A lone glutamate sits on a loop of the DUF5605 domain-containing protein from Actinomycetes, the only acidic side chain in a patch otherwise rich in hydrophobic residues and exposed backbone. This patch was the binding site for a designed nanobody. Every structure and outcome here was predicted by computer, and none was measured at the bench.

The target: MPDGRIDPLPSDWDAPWGGSGGVQLVYFGFNRPRFRTIVRDPADEWIVDVVDTWGMTVTRVPGVFSGSFRVELPARQFMAIRLTKVLS

The starting nanobody: QVQLVESGGGSAQPGGSLRLSCAVSGSLSNLANVGWFRQAPGKQRELVARIYSANGAINYADSVKGRFTISRDNGWNTVYLQSNSLKPEDSAVYYCNVRTIGTYSIYLTDYWGQGTQVTVSS

A model of the two together, with the target as the first chain:
Amino acid sequence: MPDGRIDPLPSDWDAPWGGSGGVQLVYFGFNRPRFRTIVRDPADEWIVDVVDTWGMTVTRVPGVFSGSFRVELPARQFMAIRLTKVLS
Amino acid sequence: QVQLVESGGGSAQPGGSLRLSCAVSGSLSNLANVGWFRQAPGKQRELVARIYSANGAINYADSVKGRFTISRDNGWNTVYLQSNSLKPEDSAVYYCNVRTIGTYSIYLTDYWGQGTQVTVSS
Repeated sequence: MPDGRIDPLPSDWDAPWGGSGGVQLVYFGFNRPRFRTIVRDPADEWIVDVVDTWGMTVTRVPGVFSGSFRVELPARQFMAIRLTKVLS
Repeated sequence: QVQLVESGGGSAQPGGSLRLSCAVSGSLSNLANVGWFRQAPGKQRELVARIYSANGAINYADSVKGRFTISRDNGWNTVYLQSNSLKPEDSAVYYCNVRTIGTYSIYLTDYWGQGTQVTVSS
């Protein structure tokens, strides 16, 4: 798919990493996205990691995000975005 | 560390306006967001407005939407709260807040100012 918008995750995208539900993972498979726009409830706060599953790297996007935000991606296959709710 | 000094509080009539300022000093390399909270006697501290540094997103409490405006300078060294159409219910101590997050952390660190009193006559 080309660049696009990701609304609040459907239940079938539950993150495989967490027991709490505070972690969400979105996997793009064979697509080569240049970016994705994430849309979440403004009351929630997120940290964002770009996951390269082929290269086995995780890169933190600096800062904390809320509401609607754009995540830049390297236009490669097998990328994912990991969203983690911020803790105090 | 981060230090915060609020100013601009005082007394206002109903329907009046006040502009609060917060001077922010110290290290801002890990800035997550800045904001304003308030606390009236006998009540819990509540969020008024917040700006996220990463994308500029702004969140307002429902009770102040359309009346209050949060802003900041380009360097994040001053944060403002323009408070219009003031009501007696807005009377509270207003606190500037800065939150930081380390590069690989999932935990926020809060910094608070000493507060500035806003009093709206009934």

Residues are numbered sequentially along each chain, not by an antibody scheme. In the starting model, that glutamate, E45, formed salt bridges with the binder's R50 and R99 and hydrogen bonds with its N33 and Y52. The binder's CDR2 lay against the target's G63–S66 loop, while CDR3 reached across I47 and R60 to V86 and L87. Each step mutated the best design so far, called the baseline.

The first step was I106T+Y107R+L108P in CDR3, and this variant was predicted to bind less strongly. The binder's I106 and L108 had paired their backbones with the target's L87, and Y107 had rested against it. All of that disappeared, though T106 touched I47 and T84, and P108 still met V86. Proline has no backbone NH to donate, which may have contributed, but the mutations were not tested separately.

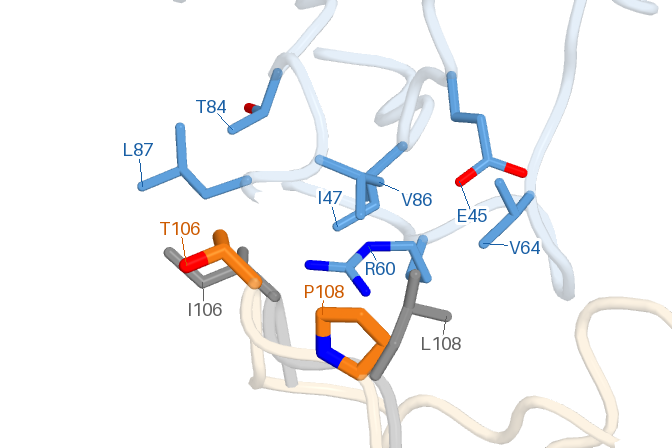
I106T and L108P near the target's I47, T84, V86 and L87, with old side chains in gray, new ones in orange and target residues in blue. Only one of the repeated predictions is pictured each time, with dashes for its possible hydrogen bonds; the text goes by what most predictions agree on, which may be fewer bonds.

With Y104P, also in CDR3, the predicted interaction was badly undermined. The tyrosine had only grazed the target's R60, yet the variant could not be placed reliably on the target. Its neighbors T103 and S105 both hydrogen-bonded to R60 through their backbones, so a rigid proline between them may have distorted the loop.

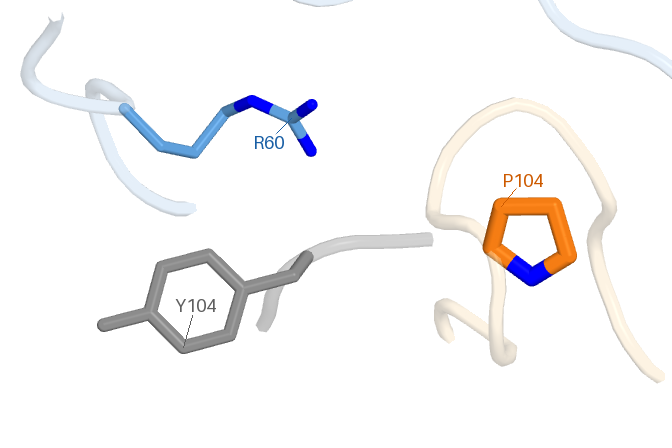
Y104P beside the target's R60, overlaid on the baseline pose.

In the N33G+Y52V+Y107R variant, the modelled bond with the target was stronger than in the baseline. G33 in CDR1 and V52 in CDR2 gave up the hydrogen bonds to the target's E45, and R107 made no lasting contact. CDR3 also lost its backbone pairing with L87. In exchange, V52 added F65 to its packing against E45, V64 and S66, while the binder's S53 and A54 gained hydrogen bonds to the backbone of V64. Smaller side chains may have let CDR2 settle closer, although no single mutation can take the credit. All three were carried forward.

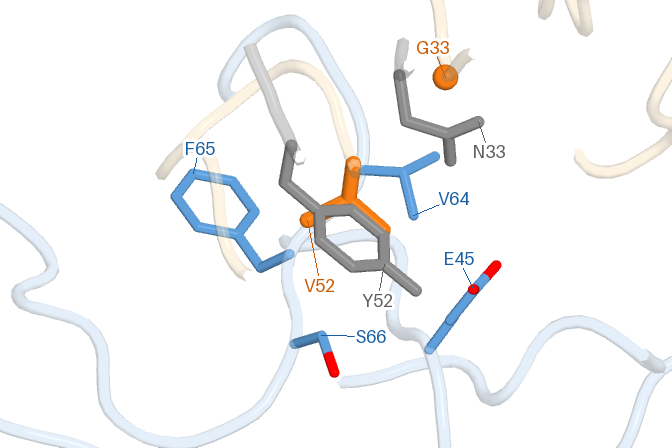
Y52V and N33G near the target's E45, V64, F65 and S66.

The S53Y+T103R+L108S variant was expected to bind far less strongly. In CDR3, R103 kept the backbone bond to the target's R60, and S108 traded packing on V86 for hydrogen bonds to L87. In CDR2, neither Y53 nor A54 held on to the backbone of V64. Loosening that grip plausibly outweighed the gains elsewhere.

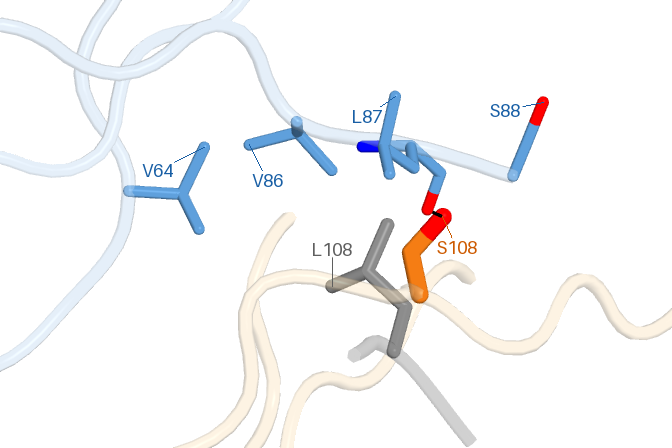
L108S near the target's V86, L87 and S88.

N55G, in CDR2, undermined the predicted interaction. The asparagine had lain against the target's F65 and F69 while hydrogen-bonding to the backbone of S66 and S68. Glycine did neither, and new bonds from the binder's R50 and I106 apparently could not make up the difference.

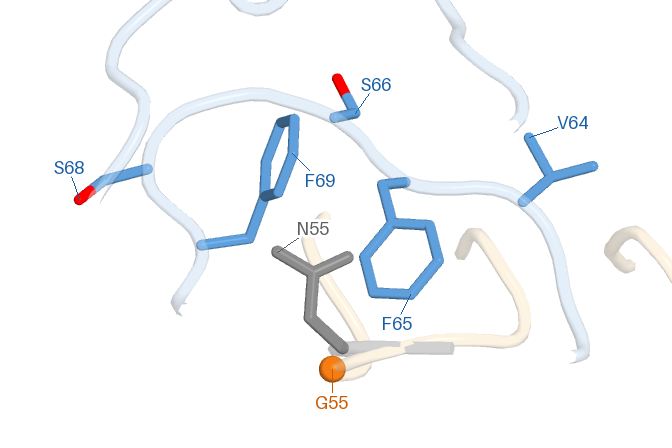
N55G near the target's F65, S66, S68 and F69.

In the G102L variant, the computed bond was weaker than in the baseline. Both residues merely brushed the target's R60, so the contacts offer no explanation. CDR3 may need the backbone freedom of glycine here.

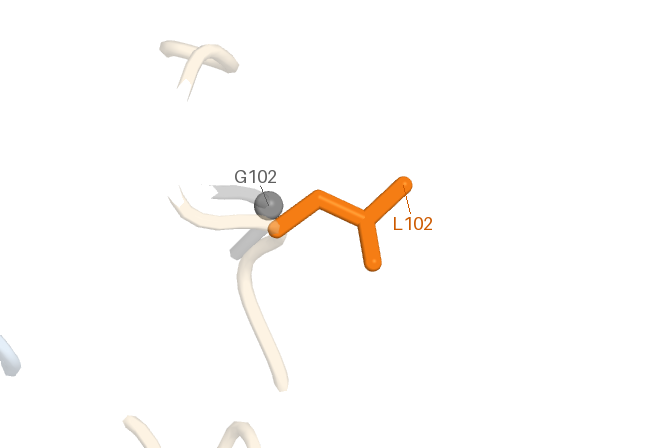
G102L, with no target residue close enough to be drawn.

The I101N+Y104W+S105D variant was predicted to bind much less strongly. In the baseline, I101 had nestled against the target's I47, while Y104 skimmed R60 and S105 bonded to it through the backbone. The variant had no dependable pose. Putting a polar amide against I47 is one plausible cause among the three CDR3 changes.

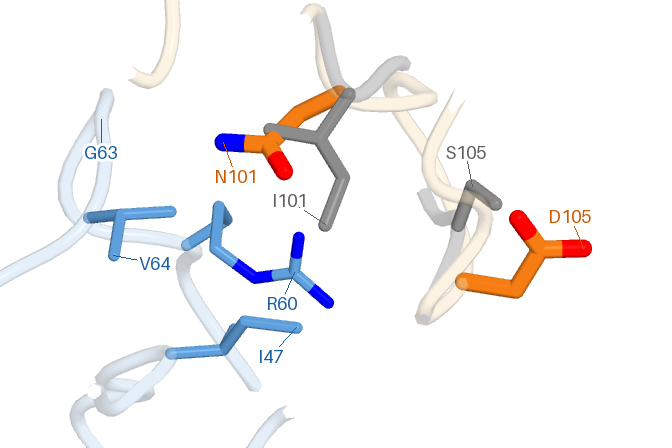
I101N and S105D near the target's I47, R60, G63 and V64, overlaid on the baseline pose.

R50M, in CDR2, severely weakened the predicted interaction. The arginine had formed a salt bridge with the target's E45, and without it the model found no convincing way to seat the binder. Methionine is long but uncharged, which suggests that a partly covered E45 needs a positive partner at this spot.

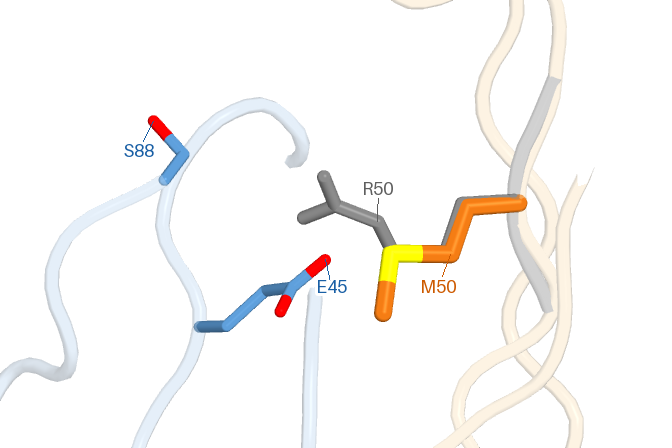
R50M near the target's E45 and S88, overlaid on the baseline pose.

In the L31G+V52Y+T103P variant, the bond was expected to be weaker than in the baseline. Y52 recovered its hydrogen bond to the target's E45 but left F65, G31 in CDR1 paired with the backbone of V64, and P103 exchanged the bond to R60 for contact with P62. The binder shifted, and its A32 and S53 lost their hold on V64. New hydrogen bonds, it seems, did not repay the disturbance.

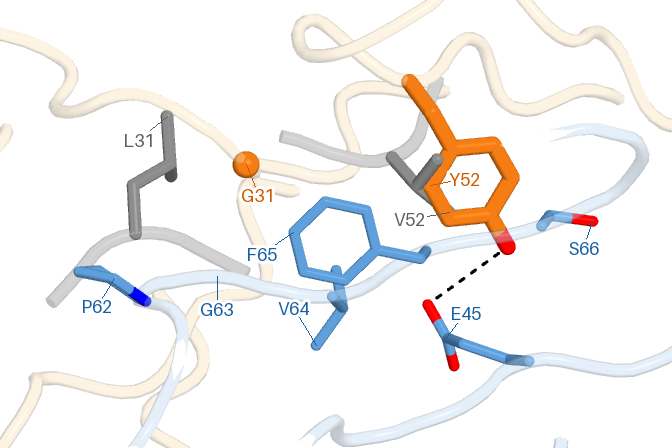
V52Y and L31G near the target's E45 and its P62–S66 loop.

The S53N variant was predicted to bind far less strongly. Asparagine made a hydrogen bond to the backbone of the target's V64 just as serine had, so the contacts do not account for the drop. Together with the earlier tyrosine, it hints that this CDR2 position has little spare room.

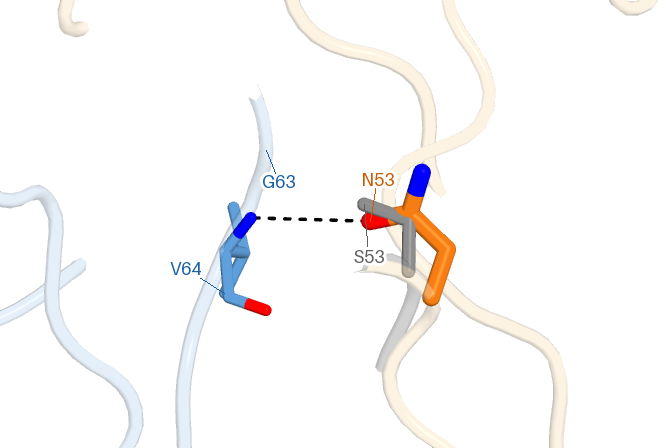
S53N beside the target's G63 and V64.

With N55I, the predicted interaction was sharply undermined, and no credible pose emerged. Isoleucine might seem a natural partner for the target's F65 and F69, but its branched side chain cannot replace the asparagine's hydrogen bonds to S66 and S68. As with glycine, the missing amide probably mattered.

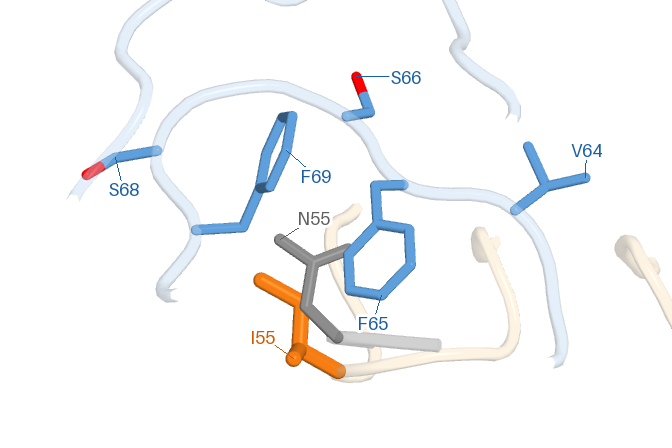
N55I near the target's F65, S66, S68 and F69, overlaid on the baseline pose.

In the A54P+T103P+I106T variant, the modelled bond was weaker than in the baseline. P54 still touched the target's G63 and F65 but lost the backbone bond to V64, as might be expected of a residue without an NH, and the binder's S53 let go too. P103 lost its bond to R60, while T106 stayed against I47. The cost may have come from either loop.

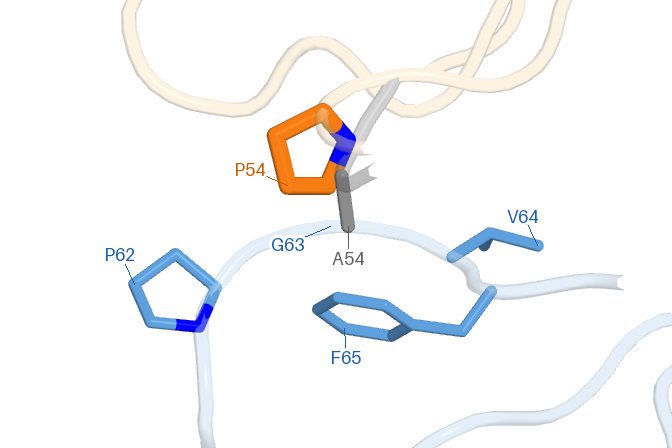
A54P near the target's G63, V64 and F65.

The A32V variant was expected to bind much less strongly. This CDR1 alanine had sat against the target's V64, and with valine the binder's placement became uncertain. The likely reading is a snug fit with no space for extra methyl groups.

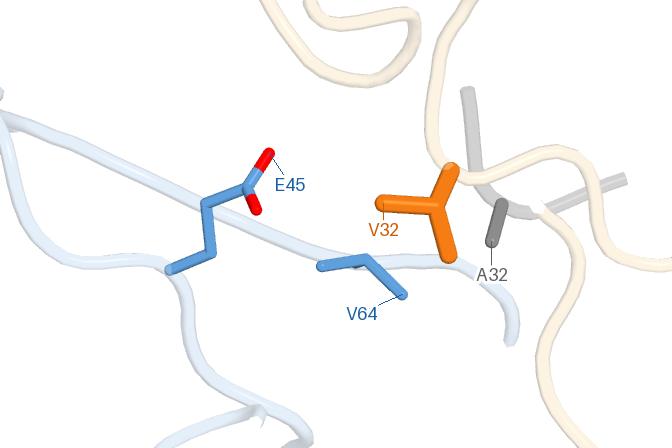
A32V near the target's E45 and V64.

I101K, in CDR3, greatly weakened the predicted interaction and left no trustworthy pose. The isoleucine had covered the target's hydrophobic I47, whereas lysine brought a charge there, close to the like-charged R60. Along with the earlier asparagine, this suggests that the position needs a nonpolar side chain.

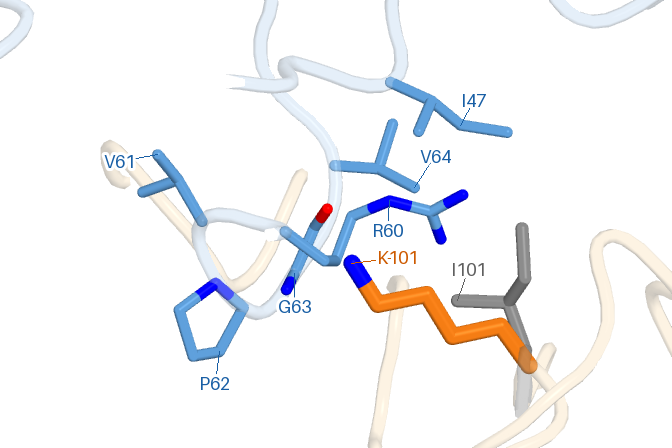
I101K near the target's I47, R60 and V64, overlaid on the baseline pose.

In the R99S variant, the computed bond was far stronger than in the baseline. This CDR3 arginine had begun as a partner of the target's E45, but by now it only grazed S88. Serine made no steady contact itself, and the gains came further along the loop: I101 reached the target's V86, I106 regained its backbone pairing with L87, and R107 settled against L87. Removing a bulky, underused side chain probably let CDR3 lie closer. R99S joined the baseline.

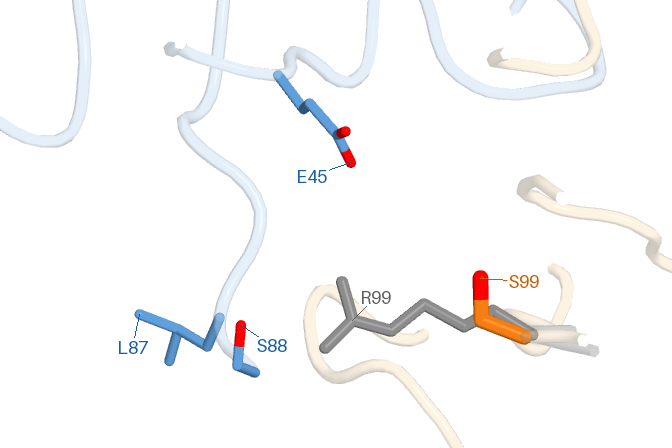
R99S near the target's E45, L87 and S88.

The N55M+Y104Q+L108I variant was predicted to bind far less strongly. M55 kept contact with the target's F65 but lost F69 and the bonds to S66 and S68. I108 stayed on V86 without pairing with L87, and although Q104 skimmed R60 as the tyrosine had, its neighbor T103 lost its bond there. Both CDR2 and CDR3 appear to have loosened.

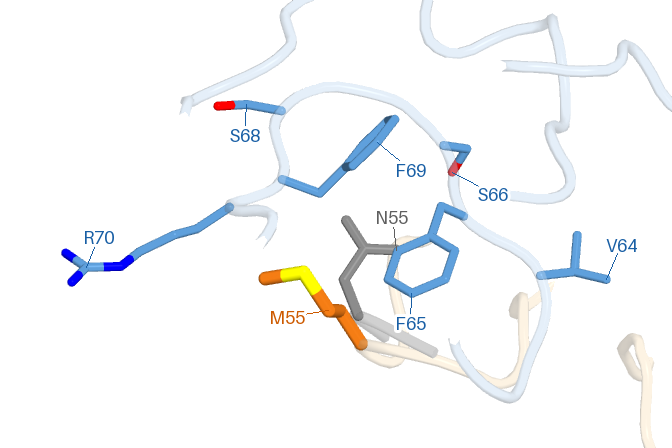
N55M near the target's F65, S66, S68 and F69.

With N59Y+T103I+R107E, the predicted interaction was heavily undermined. Y59 in CDR2 hardly reached the target's P42, where the asparagine had rested, while I103 preserved the backbone bond to R60. E107 lost the arginine's contact with L87 and its hydrogen bond to the backbone of S88, and the pose shifted. The charge reversal could be responsible, but so could the added bulk at the other positions.

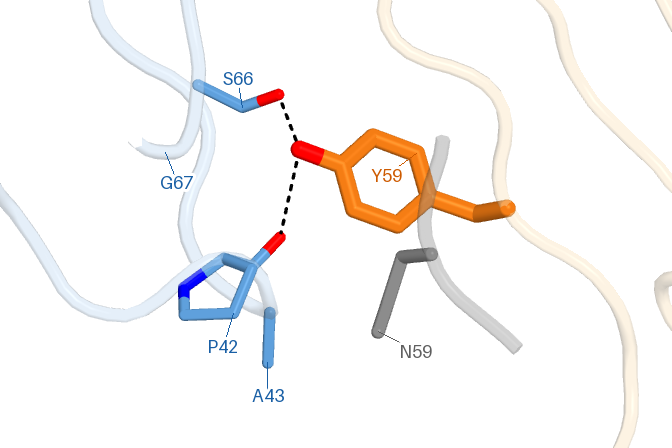
N59Y near the target's P42, A43 and S66.

In the L108W variant, the bond was expected to be far weaker than in the baseline. The CDR3 leucine had leaned on the target's V86 and paired its backbone with L87, whereas the variant could not be positioned with any certainty. The large indole ring probably did not fit so close to the target's backbone.

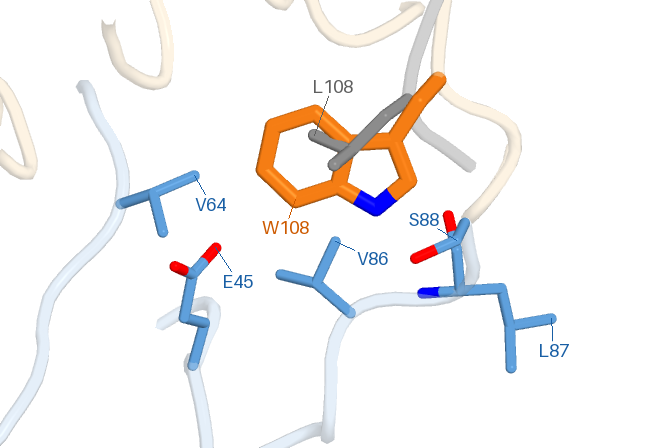
L108W near the target's V86, L87 and S88, overlaid on the baseline pose.

The best design overall was N33G+Y52V+R99S+Y107R, which had a confidently modelled interface and was predicted to bind far more strongly than the starting nanobody.

Its sequence: QVQLVESGGGSAQPGGSLRLSCAVSGSLSNLAGVGWFRQAPGKQRELVARIVSANGAINYADSVKGRFTISRDNGWNTVYLQSNSLKPEDSAVYYCNVSTIGTYSIRLTDYWGQGTQVTVSS

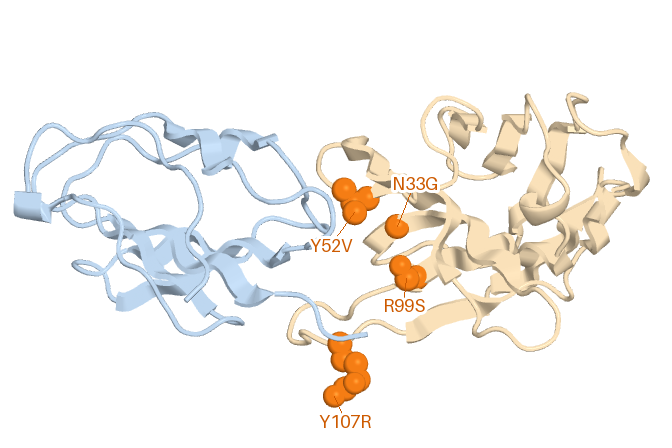
The whole final complex, with the target in pale blue, the binder in pale orange and side chains that differ from the start as orange spheres.

The predictions favored a binder that gave the target's E45 a positive partner in R50 and fitted closely against exposed backbone on either side. Along the target's G63–F69 stretch, that meant compact binder residues, A32, V52, S53 and A54, plus the amide of N55 to bond with S66 and S68. Across the target's I47, V86 and L87, it meant medium-sized aliphatic side chains at binder positions 101, 106 and 108, with R107 reaching S88. A small residue at 99 appeared to let that part of CDR3 settle, while G102 and the backbone of T103 and S105 suited the turn past the target's R60.

The models disfavored extra bulk at binder positions 32, 53, 102 and 108, charge at 101, proline at 104, and losing either R50 or N55. Variants that put proline where the backbone bonded to the target also fell behind, though always alongside other mutations. On this surface, a close fit appeared to count for more than adding polar contacts around the glutamate.